A nanobody against an HMA domain-containing protein

The target was an HMA domain-containing protein from Actinomycetes.

Target sequence: MTIQTYRVSGMTCGHCASAVNKELTALDGVADVAVNLETGEVRVASTGPLDDGQVRDAIAEAGFELV

Starting nanobody (VHH) sequence: QVQLVESGGGLVQAGGSLRLSCAASGFTSGIIAMAWYRQAPGKQRELVAAIFSNGRTQYADFVKGRFTISRGNAKNTVYLQMNSLSVEDTAVYYCATVVRRGNRLLGDYWGQGTQVTVSS

Backbone model:
Amino acid sequence: MTIQTYRVSGMTCGHCASAVNKELTALDGVADVAVNLETGEVRVASTGPLDDGQVRDAIAEAGFELV
Amino acid sequence: QVQLVESGGGLVQAGGSLRLSCAASGFTSGIIAMAWYRQAPGKQRELVAAIFSNGRTQYADFVKGRFTISRGNAKNTVYLQMNSLSVEDTAVYYCATVVRRGNRLLGDYWGQGTQVTVSS
Repeated sequence: MTIQTYRVSGMTCGHCASAVNKELTALDGVADVAVNLETGEVRVASTGPLDDGQVRDAIAEAGFELV
Repeated sequence: QVQLVESGGGLVQAGGSLRLSCAASGFTSGIIAMAWYRQAPGKQRELVAAIFSNGRTQYADFVKGRFTISRGNAKNTVYLQMNSLSVEDTAVYYCATVVRRGNRLLGDYWGQGTQVTVSS
């Protein structure tokens, strides 16, 4: 298990957190996603290292930007 | 503090079976996933199987239906049933978990490992 931390810009509401959670959870091996709307911090627990490009694409699909 | 204790390892002949157990103590709640990893000498640690809080499972391709991860009656226990073992399965097997409290991921935790040795 690993926990990787990302910073995401543009998240301003609880629906934003749900969209990010949905897109990240769709990636293979993701066990949980914790979003902090106050800081823009997103922590992802997974069975193995996530590809940064896949994470970036998932964040973009949710409508936000990986910093 | 969460402690993970693996058991069930040992020496087994090729074609044989073993059942590994992993018991978590120190926390009774907040465990969101439990997984088995293995590491052979000179190789990188690799995922074997995982079971998530929603009951979903994940298996590595090399498992090929030979292993099954399951939860025990105790909520903090998981098993790995290993069938049709071969020499290539020889490794130290580690149990790992991820723990959440409220909205925070607390971290990942690892056991000390149990040796599995498959002889031909």

All structures and binding effects described here were predicted by computation, and none was measured.

1. The replacement I32->V in the binder's CDR1 (numbering is sequential along each chain) improved predicted binding. Isoleucine had rested against target D32, and valine, one carbon smaller, did the same. The shorter side chain may have fitted more easily beside the aspartate in this setting, but the contacts did not explain the gain. This candidate became the parent.

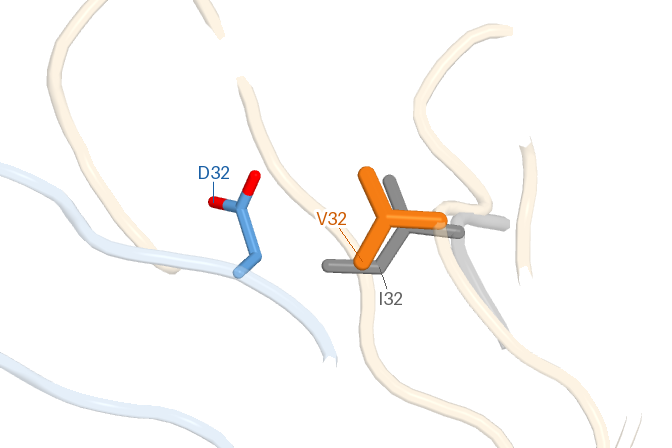
I32->V beside target D32, with the old side chain in gray, the new one in orange and the target in blue. Here and below, any dashes link polar atoms that lie close in one sampled model; only those that persist from model to model count as bonds in the text.

2. With N103->E in CDR3, predicted binding was essentially unchanged. Asparagine had only grazed target A34 and V35, and glutamate grazed A34. The added negative charge found no evident partner, and the parent was kept.

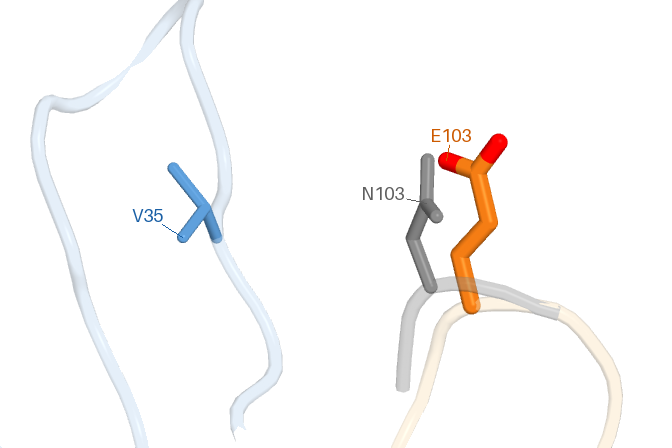
N103->E, shown with target V35.

3. The framework replacement Q58->Y was disfavored by the calculation. Glutamine had formed a hydrogen bond to target T47, whereas tyrosine bonded to target D28 and lay against D28 and G29. Binder A35 and F52 picked up target M1 and V30, respectively, while binder D108 lost M1. The new contacts apparently did not make up for those surrendered, and Q58 stayed.

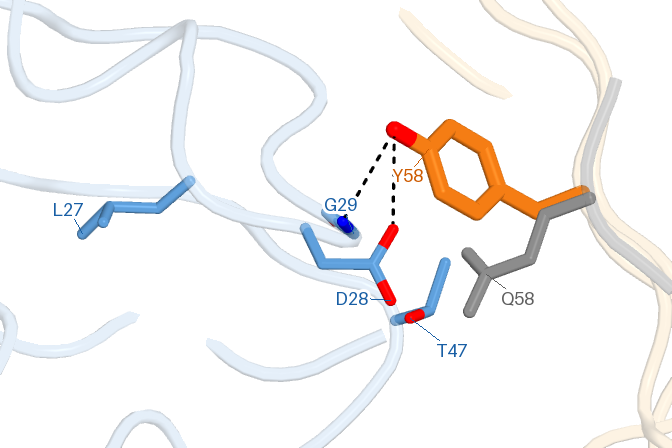
Q58->Y among target L27, D28, G29 and T47.

4. V98->Y in CDR3 made the modelled interaction weaker. Valine had sat against target M1 and A45, and tyrosine reached I3 and D32 as well. Its binder neighbors lost ground, however: V32 left target D32, L105 left target I3, and R100 lost its hydrogen bond to the backbone of target V33. The large ring probably made room by displacing useful side chains. It was not carried forward.

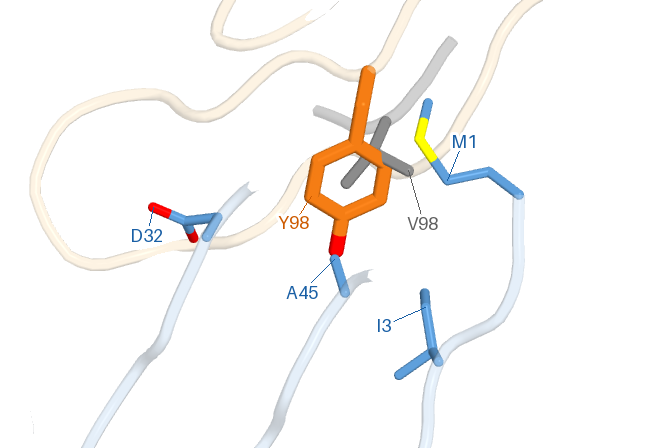
V98->Y with target M1, I3, D32 and A45.

5. N103->Q in CDR3 made no appreciable difference to predicted binding. Like glutamate, glutamine kept a faint contact with target A34 and gave up the one with V35. That the charged and neutral versions of this longer side chain fared alike suggested that little depended on the position. The parent retained N103.

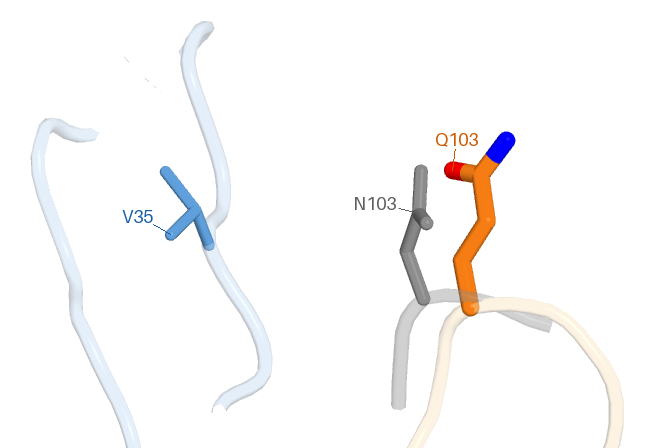
N103->Q, shown with target V35.

6. The calculation was indifferent to D108->E in CDR3. Both acids lay against target M1, so the extra methylene lengthened the side chain without changing its partner or its charge. The parent stayed as it was.

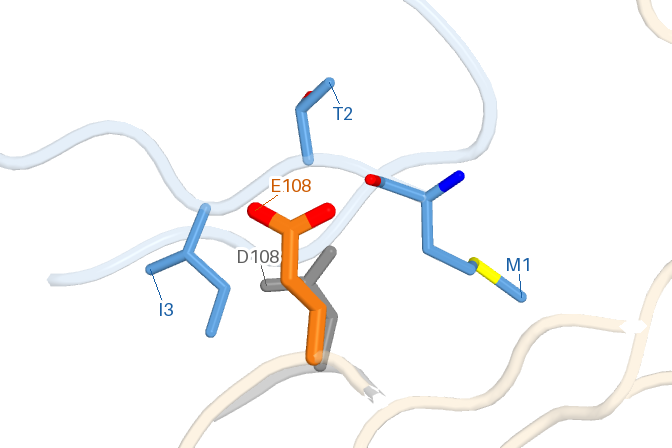
D108->E near target M1, T2 and I3.

7. D108->P, at the same position, strengthened the modelled interaction. Proline kept the contact with target M1, while binder A35 and A96 also closed on that methionine and binder V98 reached target I3. A nonpolar ring may have suited this hydrophobic patch better than either acid. Proline also restricts the backbone, which could have settled the loop and its neighbors against the target. The candidate became the parent, now carrying V32 and P108.

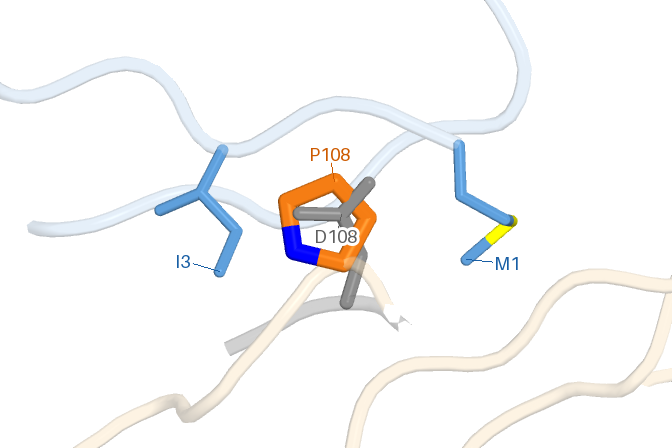
D108->P beside target M1 and I3.

8. Predicted binding was reduced by L105->W in CDR3. Leucine had covered a patch of the target's strands formed by I3, D32, A34, R43, V44 and A45. Tryptophan kept these, added target V33 and formed a hydrogen bond to D32, and binder R56 bonded to the backbone of target T25. Yet binder A35 and A96 lost target M1, and V98 lost target I3. The bulky indole may have shifted the binder at the expense of packing elsewhere, and leucine was retained.

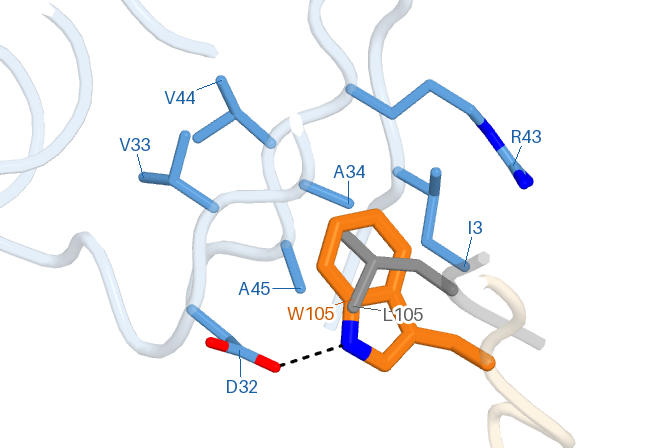
L105->W with target I3, D32, V33, A34, R43, V44 and A45.

9. A33->I in CDR1 was favored by the calculation. Alanine had scarcely reached target M1 and A31, whereas isoleucine made steady contact with both. Binder W110 also gained M1, although A35 drew away from it and F52 lost target T47. The larger hydrophobic side chain plausibly filled space that alanine had left empty. I33 joined V32 and P108 in the new parent.

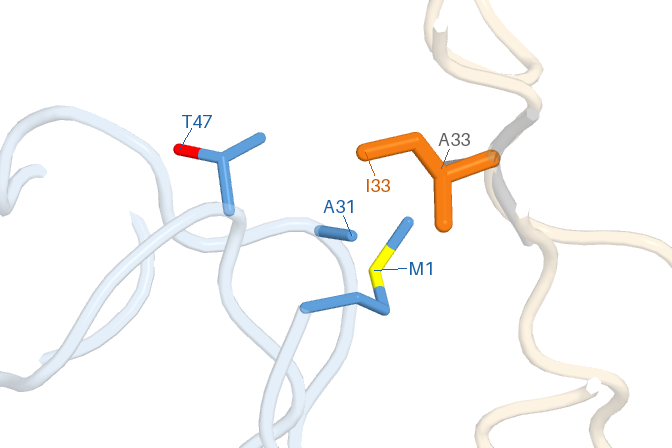
A33->I among target M1, A31 and T47.

10. The modelled interaction got weaker with G107->A in CDR3. Neither residue did more than brush target I3, but nearby binder L105 exchanged its contact with I3 for one with target V33. Glycine allows backbone angles that are costly for other residues, so the added methyl group may have altered the loop that positioned L105. The parent kept its glycine.

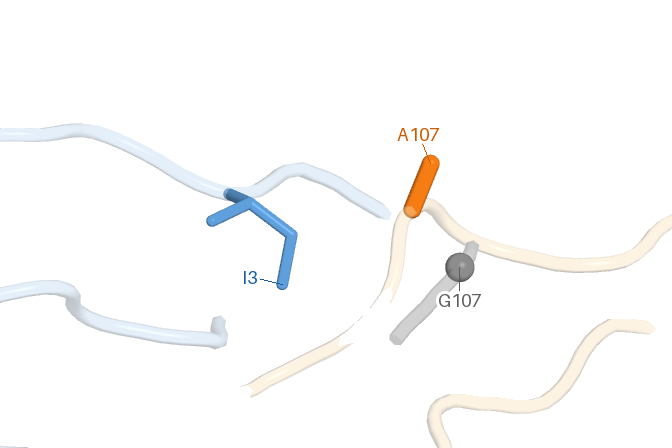
G107->A near target I3.

11. L106->Q in CDR3 left predicted binding about where it was. Leucine and glutamine each made only marginal contact with target I3. Although next to the closely engaged binder L105, this position apparently had little need of a hydrophobic side chain. The replacement was not adopted.

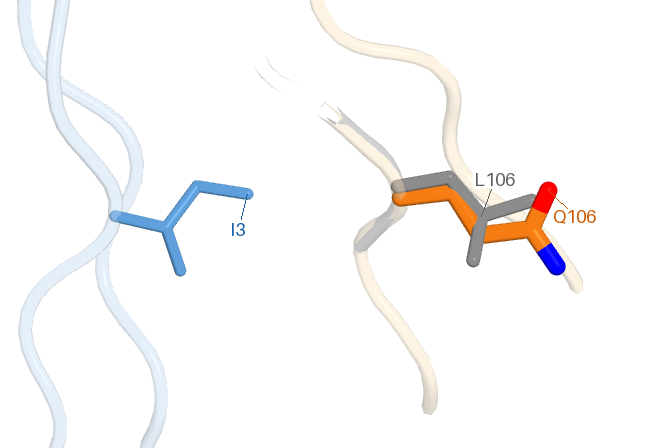
L106->Q near target I3.

12. V32->I restored the starting residue in CDR1, and predicted binding was effectively unchanged. Isoleucine touched target A31 as well as D32. Binder L105 gained target V33 and a backbone hydrogen bond to target R43, while F52 lost target V30. Valine's earlier advantage thus did not reappear in a parent carrying I33 and P108, which suggested that it depended on the surrounding residues. V32 remained.

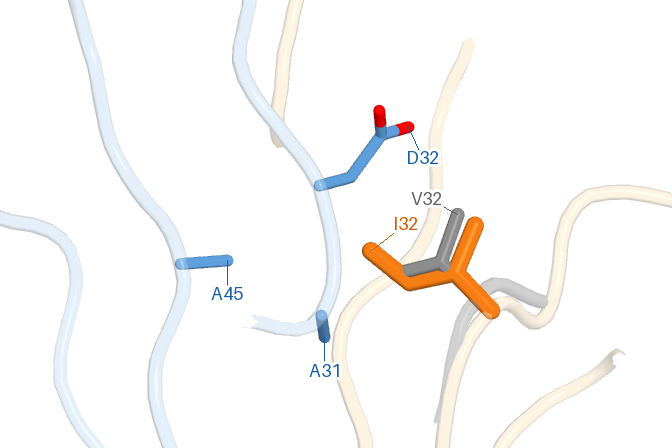
V32->I with target A31, D32 and A45.

13. The candidate carrying R100->A in CDR3 had reduced predicted binding. Arginine had lain against target D32 and A34, formed a salt bridge with D32 and donated a hydrogen bond to the backbone of target V33. Alanine held no lasting contact, and binder L105 lost D32 too. New contacts from binder V32 to target A31, and from binder I33 to target A45 and S46, did not compensate. Arginine's reach and charged, hydrogen-bonding tip probably both mattered, and it was kept.

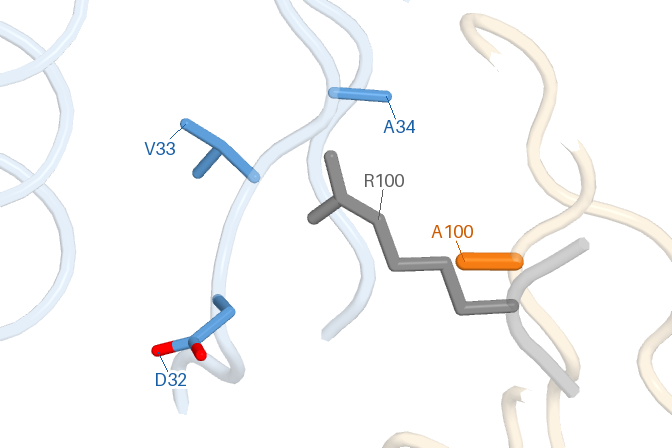
R100->A beside target D32, V33 and A34.

14. F52->M in CDR2 was neither favored nor disfavored by the calculation. Methionine covered the same stretch of the target as phenylalanine, G29, V30 and A31, although binder R100 lay less closely against target D32. A flexible hydrophobic chain seemed able to stand in for the aromatic ring. With nothing gained, the parent retained F52.

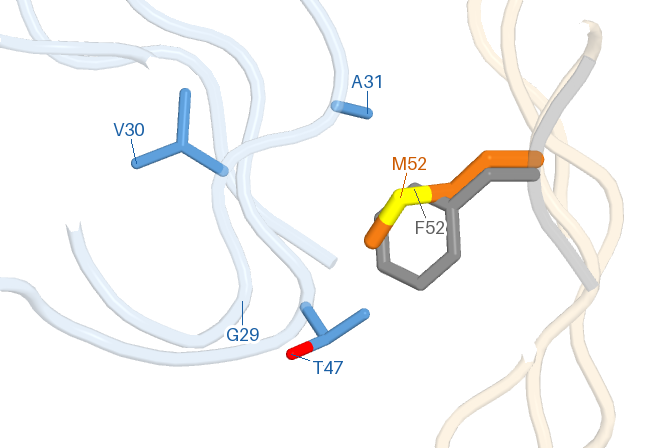
F52->M with target G29, V30, A31 and T47.

15. A96->Y, at the base of CDR3, sharply reduced predicted binding. Alanine had sat directly against target M1. The tyrosine candidate could not be placed reliably on the target, so there were no trustworthy new contacts to compare. One plausible reading was that the ring took up space needed by the methionine. A96 stayed in the parent.

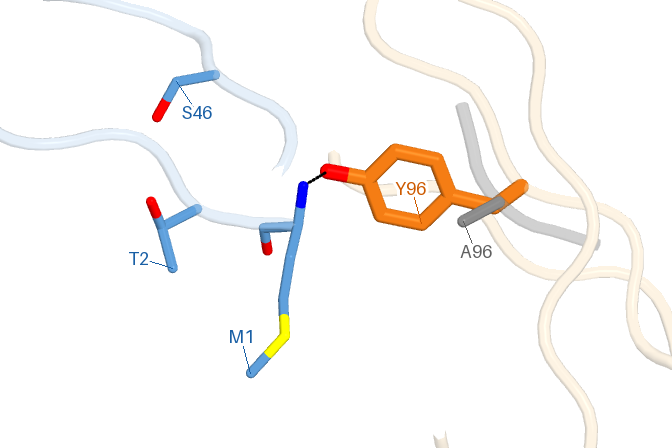
A96->Y, shown with target M1, T2 and S46.

16. With A35->I in CDR1, the modelled interaction became much weaker. Isoleucine turned a glancing contact with target M1 into a close one, and binder F52 and N103 gained target T47 and N36, respectively. Meanwhile binder Y37 lost its hydrogen bond to the backbone of T47, A96 lost M1, and R100 lost its close packing against target D32. Unlike binder position 33, this site seemed to have no spare room, so the same enlargement may have pushed the partners out of alignment. The candidate was dropped.

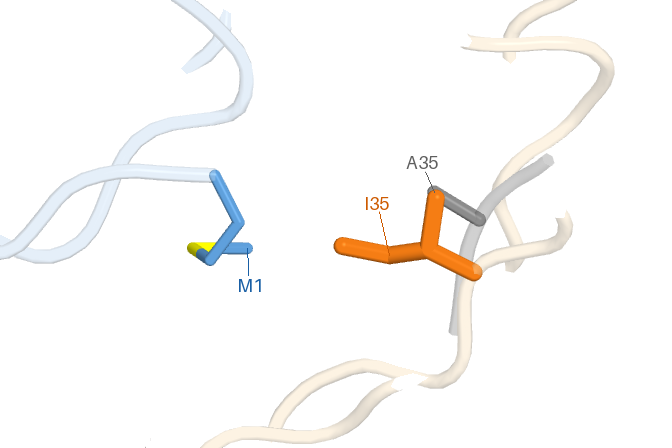
A35->I beside target M1.

17. L105->W, now made in the parent carrying I33, was again disfavored by the calculation. Tryptophan added target V33 to leucine's contacts, this time without a hydrogen bond to target D32. Binder V32 and R100 lost their packing against D32, and V98 lost target A45, while binder I33 gained target A45 and S46 and F52 gained target T47. In both parents the larger ring appeared to disturb its neighbors, though different ones paid the price. L105 was kept.

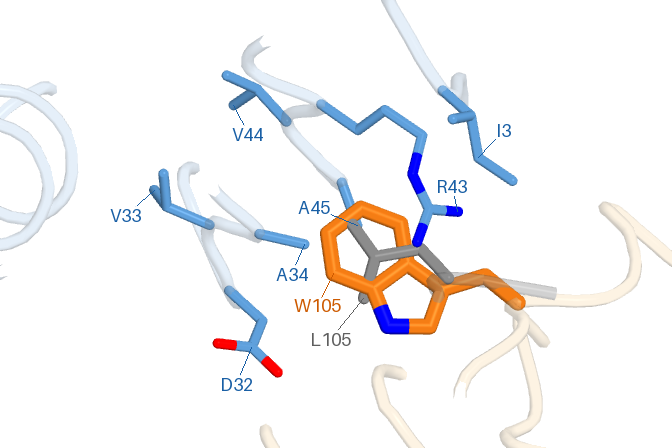
L105->W with target I3, D32, V33, A34, R43, V44 and A45.

The best design overall was candidate 9, which combined I32->V, A33->I and D108->P. Its predicted binding was greatly improved over that of the starting nanobody, and its interface was modelled with confidence.

Final sequence: QVQLVESGGGLVQAGGSLRLSCAASGFTSGIVIMAWYRQAPGKQRELVAAIFSNGRTQYADFVKGRFTISRGNAKNTVYLQMNSLSVEDTAVYYCATVVRRGNRLLGPYWGQGTQVTVSS

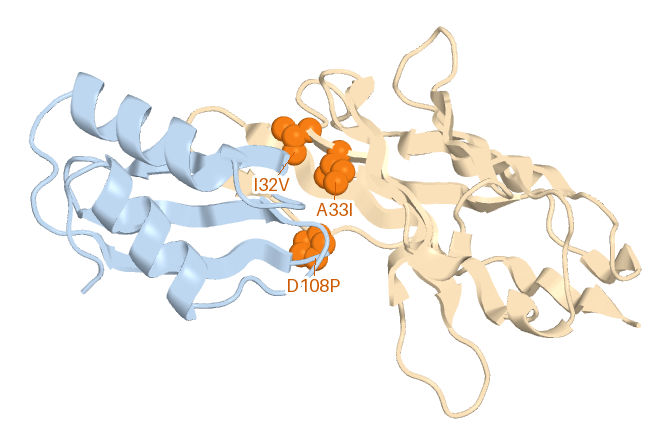
The whole final complex, with the target in pale blue, the binder in pale orange and the side chains that differ from the start as orange spheres.

Taken together, the predictions favored a close, largely nonpolar fit around target M1 and I3. Binder I33, Y37, A96, V98, P108 and W110 surrounded the methionine, with V98 and P108 also reaching I3. The preferred binder residues were a branched hydrophobic side chain at 33, proline over an acid at 108, compact valine at 98 and small alanines at 35 and 96.

Across the target's strands, the calculation favored leucine at binder position 105 and arginine at 100, where it paired with target D32 and the backbone of V33. At the target's loops it favored glutamine at binder position 58, which bonded to target T47 alongside the backbone bond made by binder Y37, and it accepted phenylalanine or methionine at 52. Valine and isoleucine served about equally at binder position 32 in the final setting, and 103 and 106 tolerated the polar replacements tried.

The predictions argued most strongly against extra bulk at binder positions 35 and 96. They also went against large aromatics at 58, 98 and 105, and against giving up R100 or G107 for alanine. A larger side chain often touched more of the target while costing its neighbors their contacts, and added size was favored only at 33, where there appeared to be a gap to fill.